A lone histidine, set on a strand among hydrophobic and polar neighbours, marked this site on 2-amino-4-hydroxy-6-hydroxymethyldihydropteridine pyrophosphokinase from Bacteroides graminisolvens. The binder was a 115-residue nanobody (VHH).

Target sequence: MNTCIICLGSNDGREQNLQLARERLTEIYPSVRFSEAYLTAAEGLQNPSPFLNQVAVVHTRQTAHEVRATLKELEREAGRLPAHKQLEVIKLDADLLQFNDRVLKPADMQRSYVQRGMAQVMTNE

Starting nanobody: QLQLVESGGGLVQAGGSMRLSCAASRNITFFFMGWHRQAPGKQRELVAKIYFSITKYADSVKGRFTISRDNTKNTVYLQMNSLKVEDTAVYYCAATSFFWRWDYWGQGTQVTVSS

All structures and outcomes came from a model that predicts and scores interfaces, and none was confirmed by experiment. Numbering is sequential along each chain and follows no antibody scheme. Each mutant was made from, and compared with, the best design so far, called the template.

The first mutant combined R26->L in CDR1 with F52->W in CDR2 and was inferior to the start by the score. It removed a positive charge and enlarged an aromatic ring. Neither design could be placed reliably on the target, so no contacts explained the difference.

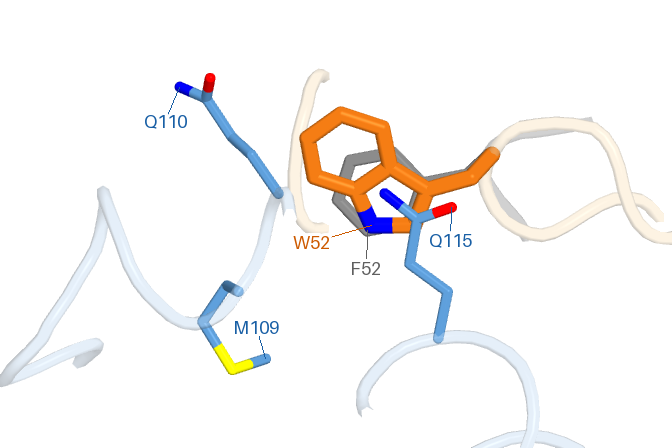
F52->W, with the old side chain in gray, the new one in orange and target residues M109, Q110 and Q115 in blue. These views use one predicted model apiece and draw its polar contacts as dashes; some don't hold up in repeat predictions, and the text doesn't count them.

Y51->L in CDR2 also proved inferior by the score. Leucine kept hydrophobic bulk but gave up the ring and its hydroxyl. With the binding mode still uncertain, the cost could not be traced to a target residue.

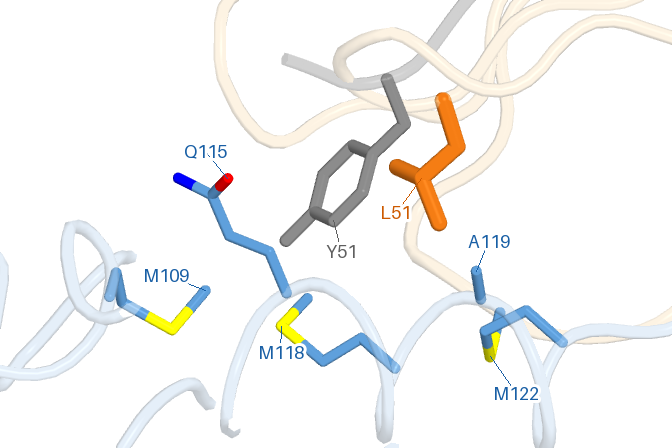
Y51->L beside target residues M109, Q115, M118, A119 and M122.

Pairing K49->A in CDR2 with F98->A in CDR3 gave a far superior score, and this mutant became the template. The nanobody now took a defined position, with A49 making no consistent contact and A98 grazing the target's T3 and H59. Trimming a large side chain may have let the loops settle against the surface, but neither mutation was tested alone.

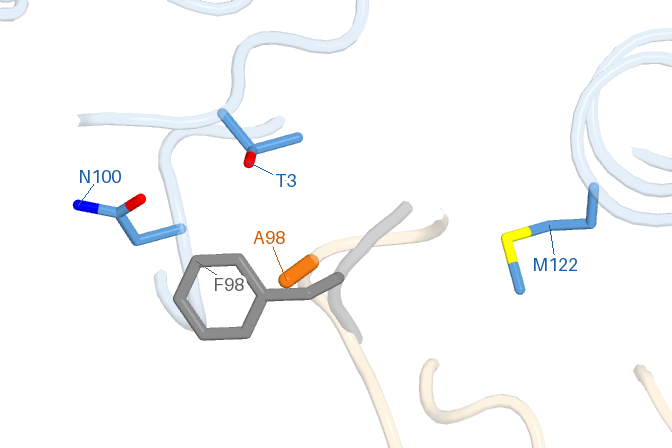
F98->A with target residues T3, N100 and M122.

F30->Y in CDR1 was superior by the score and was carried forward. The phenylalanine had rested on the target's V103, P106 and M109, and the tyrosine kept V103 and M109, while binder Y104 lost its hydrogen bond to target D101. These contacts did not explain the gain, though a hydroxyl may suit the partly exposed rim of a hydrophobic patch.

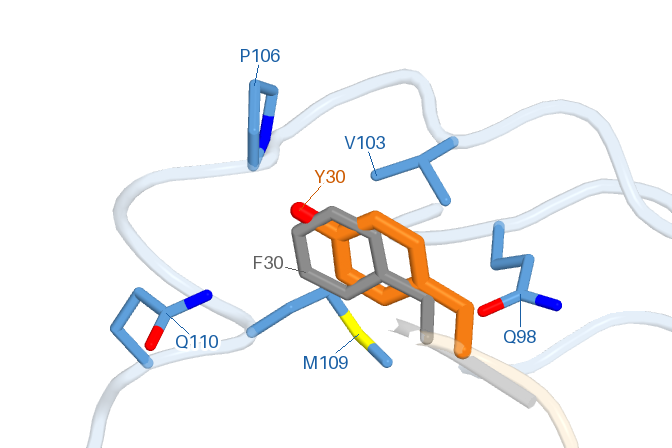
F30->Y among target residues Q98, V103, P106, M109 and Q110.

With Y30->K in CDR1 and F99->D in CDR3, the next mutant was far inferior by the score. Y30 had covered the target's V103 and M109, and F99 had lain against its I5, M118 and M122. The mutant had no dependable placement, plausibly because charged groups are costly to bury against such nonpolar surfaces.

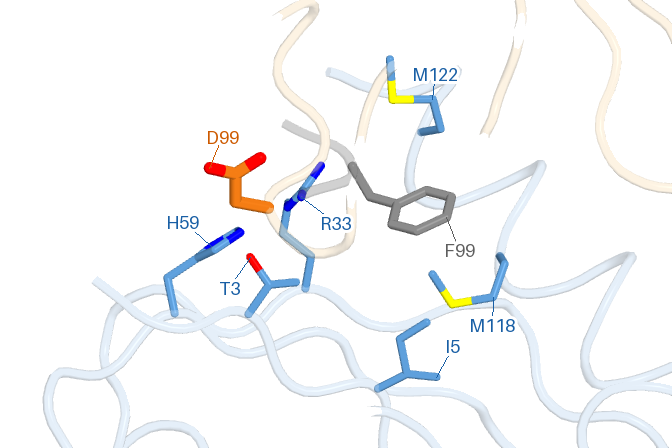
F99->D laid onto the earlier design's pose, near target residues I5, R33, H59, M118 and M122.

I54->V in CDR2 together with A98->R in CDR3 scored as far inferior. Isoleucine had spanned Q115, R116 and A119 on a target helix, whereas the shorter valine reached only A119. R98 lost the backbone hydrogen bond that A98 made to target H59 in this template, and merely brushed the target's M1, T3 and N100. Either loss could have mattered.

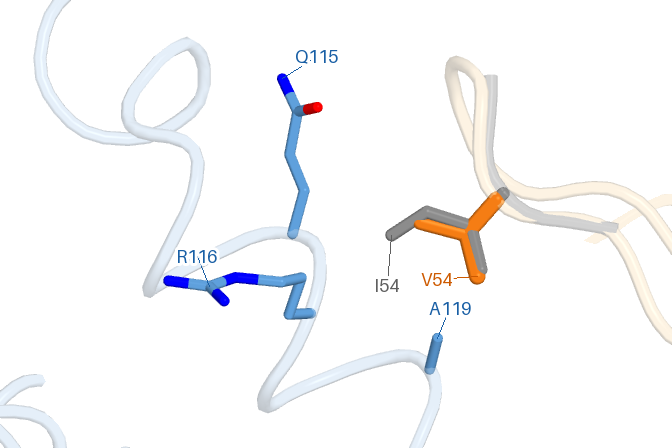
I54->V against target residues Q115, R116 and A119.

Reversing a CDR2 charge with K56->D left the design inferior by the score. The lysine had leaned on target T123, which the aspartate hardly reached. The loss may have reflected the shorter side chain as much as the change of charge.

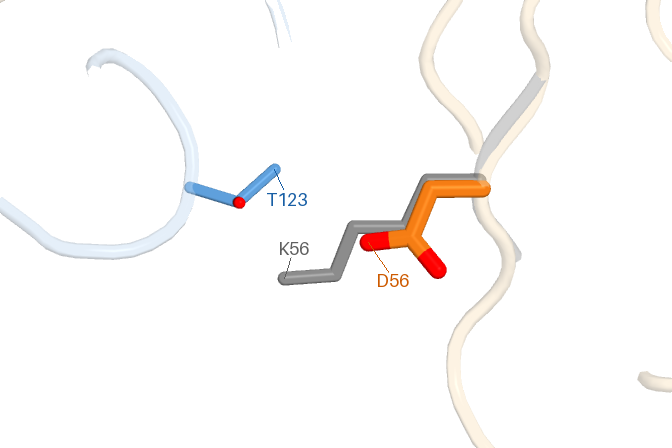
K56->D next to target residue T123.

The single mutation Y51->N in CDR2 was far inferior by the score. Tyrosine had lain across the target's Q115 and M118, and with asparagine the model no longer settled on a binding mode. Taken with the earlier leucine, this suggested that the helix face favored a broad ring over a smaller side chain, whether polar or aliphatic.

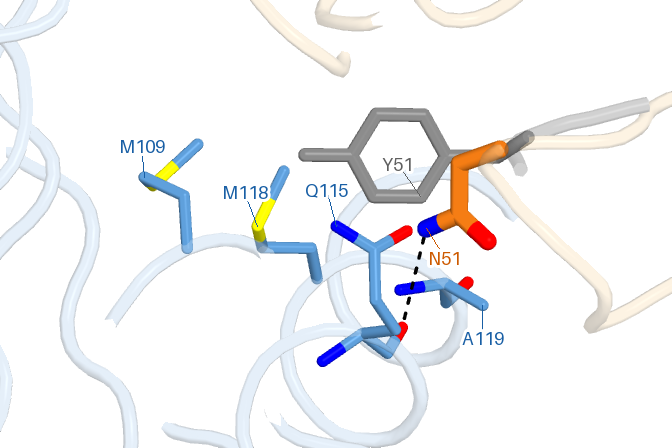
Y51->N with target residues M109, Q115, M118 and A119.

Two CDR3 mutations, F99->Y and W102->M, produced a far inferior score. Y99 left the target's I5 and M118 to lie against R33, V57, V121 and M122, hydrogen bonding to R33 and the V121 backbone. Binder M102 did not keep the tryptophan's contact with target M122, and binder T96 lost that contact too. Binder A98 gained target T3 and Y104 regained its bond to D101, but the additions apparently could not offset the lost hydrophobic packing.

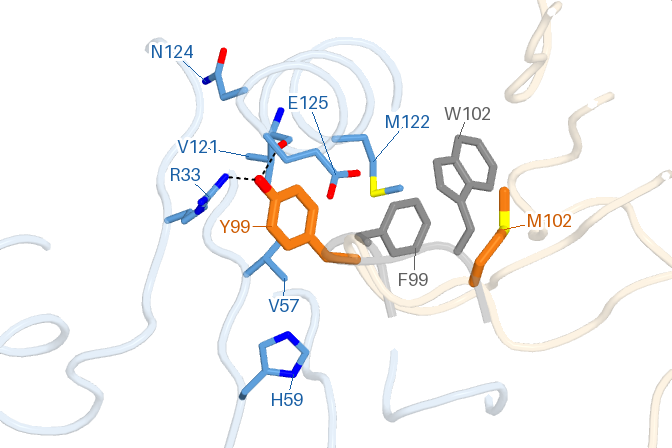
F99->Y and W102->M with target residues R33, V57, H59, V121 and M122.

The score rated R26->Y in CDR1 plus F52->S in CDR2 far inferior to the template. R26 had formed a salt bridge with target D101, and F52 had rested on target Q115. Tyrosine lacks the charge and serine the ring, so either change might explain why this mutant could not be positioned with confidence.

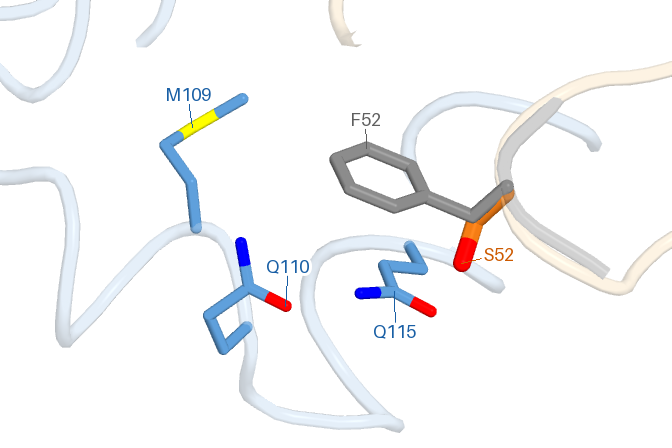
F52->S laid onto the earlier design's pose, beside target residues M109, Q110 and Q115.

A mutant carrying F32->I in CDR1 and W102->Y in CDR3 was likewise far inferior by the score. Both original rings had touched target M122, with F32 also covering A119. No reliable complex emerged afterwards, perhaps because two smaller side chains enclosed the methionine poorly.

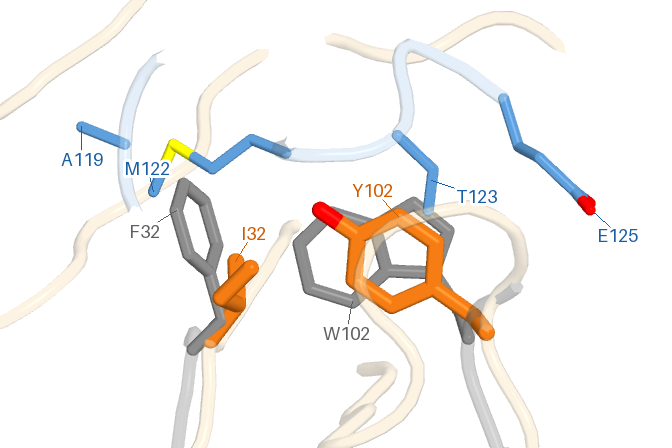
F32->I and W102->Y around target residues A119, M122, T123 and E125.

Exchanging aromatics through F32->W in CDR1 and W100->Y in CDR3 gave a far inferior score. W32 still met the target's A119 and M122. Y100 stayed against target H59 and reached T123, but lost the tryptophan's hydrogen bond to the histidine. New bonds from binder K56 to the target's A119 backbone and from binder Y104 to D101 did not compensate. The missing H59 bond was one possible cause, and extra bulk at position 32 another.

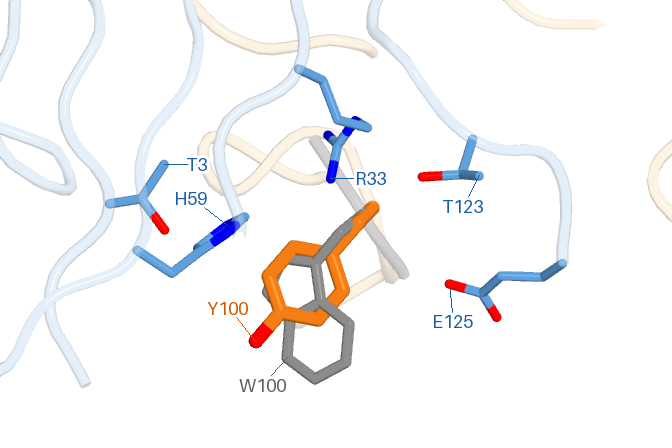
W100->Y with target residues T3, R33, H59, T123 and E125.

F31->Y in CDR1 with K56->A in CDR2 came out inferior by the score. Where F31 had only skimmed target D101, tyrosine pressed against it and formed a hydrogen bond. Alanine, however, gave up the contact with target T123. As with K56->D, shortening the lysine may have carried the cost, although the pairing left this open.

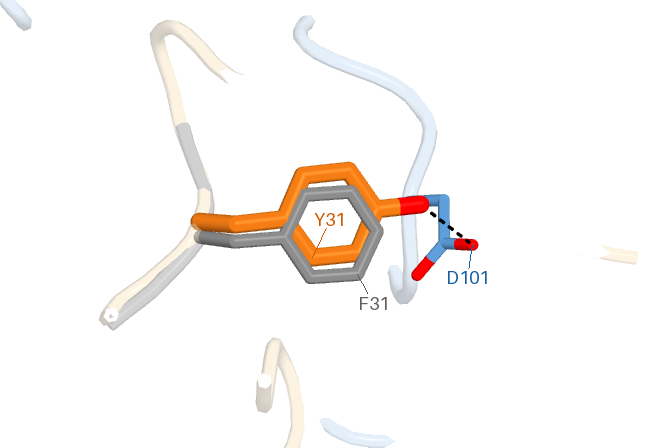
F31->Y beside target residue D101.

A49->K in CDR2, which restored the starting residue, and F99->S in CDR3 were together superior by the score, and both entered the template. Unlike alanine, K49 reached the target, hydrogen bonding to the backbone of M122 and N124, whose carbonyls are natural partners for a lysine amine. S99 gave up the ring's packing and only lightly touched the target's T3, H59, M122 and N124.

Other binder residues took over the vacated surface, A98 on target I5 and F32 on target M118. Framework L46 also met target E125, while binder T96 and W102 left M122. The gain may have come from the new bonds, the repacking or both.

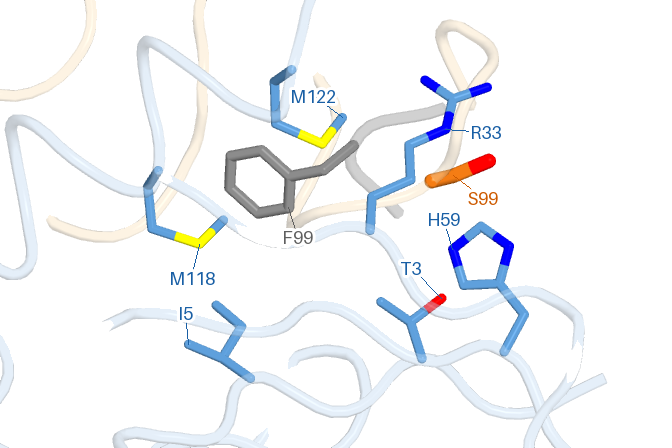
F99->S among target residues T3, I5, R33, H59, M118 and M122.

The adjacent CDR3 mutations S99->H and W100->T yielded an inferior score. Histidine, like serine, made only glancing contacts. W100 had nestled among the target's R33, V57, H59, V121 and M122 and bonded to H59, whereas threonine just grazed M122 and N124. Binder A98 lost its backbone bond to H59, and K49 traded its bond to the M122 backbone for another to N124. Losing the indole seemed the likelier cause.

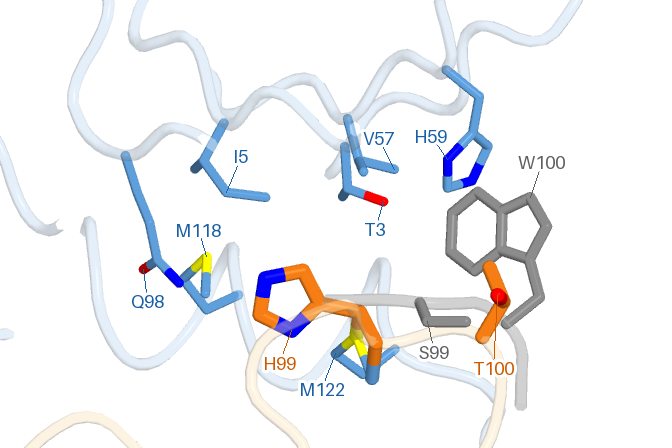
W100->T and S99->H with target residues T3, I5, V57, H59, M118 and M122.

On its own, W100->R was inferior by the score. Arginine hydrogen bonded to target T123 but abandoned most of the tryptophan's contacts and put a positive charge close to target R33. Binder R26 lost its salt bridge to target D101, F31 lost its packing there, and K49 again swapped its M122 bond for one to N124. New contacts from binder S97 and A98 to the target's Q98 and N100 evidently fell short of replacing these.

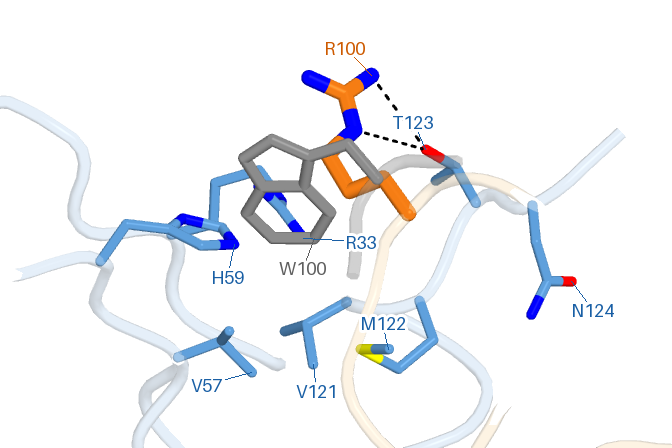
W100->R among target residues R33, V57, H59, V121, M122 and T123.

Y30->V in CDR1 combined with Y51->F in CDR2 was far inferior by the score. In this template Y30 had covered the target's V103, P106 and M109, and Y51 its Q115 and M118. The mutant had no trustworthy placement. Valine may have been too small for its patch, but a role for the Y51 hydroxyl could not be excluded.

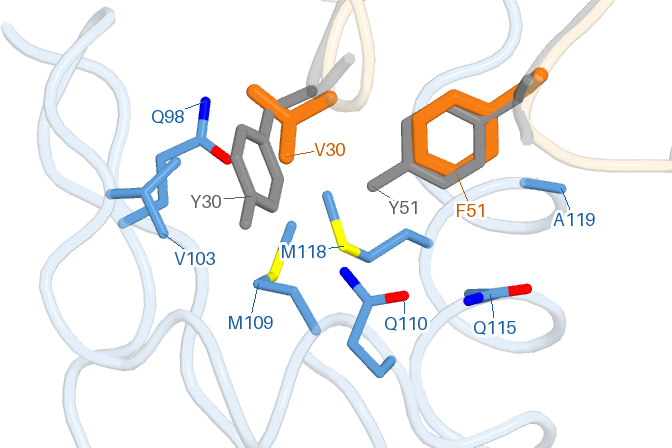
Y30->V and Y51->F with target residues V103, M109, Q115, M118 and A119.

The best design overall was the template produced by A49->K and F99->S. It differed from the start by F30->Y, F98->A and F99->S, was far superior to it by the score, and had a confidently predicted interface.

Final nanobody: QLQLVESGGGLVQAGGSMRLSCAASRNITYFFMGWHRQAPGKQRELVAKIYFSITKYADSVKGRFTISRDNTKNTVYLQMNSLKVEDTAVYYCAATSASWRWDYWGQGTQVTVSS

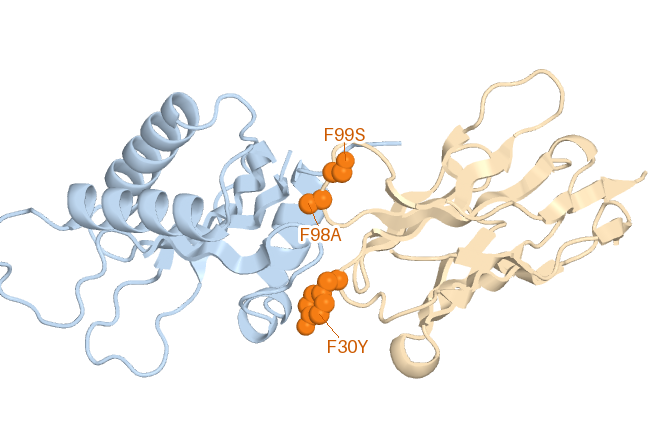
The whole final complex, with the target in pale blue, the binder in pale orange and the side chains that differ from the start as orange spheres.

For this target, the predictions favored aromatic cover over the hydrophobic patches. That meant tyrosine at binder position 30 on the target's V103, P106 and M109, and tyrosine at 51 on its Q115 and M118, with binder F32, F52 and I54 extending the cover from Q115 to M122. In CDR3 they favored tryptophan at 100, which both packed broadly and hydrogen bonded to target H59. Small residues at 98 and 99 accompanied it, though the evidence came from paired mutations, and S99 was only seen alongside K49.

Around this core, the predictions favored long, basic binder side chains: R26 at target D101, K49 at the backbone of M122 and N124, and K56 at T123. They disfavored smaller, nonaromatic residues at 51, aspartate at 56 and a positive charge at 100 beside target R33. Paired mutations also argued, less directly, against charges at 30 or 99, bulk at 98 and shrinking the hydrophobic side chains at 30, 32, 52, 54 or 102. Added hydrogen bonds seldom made up for lost packing.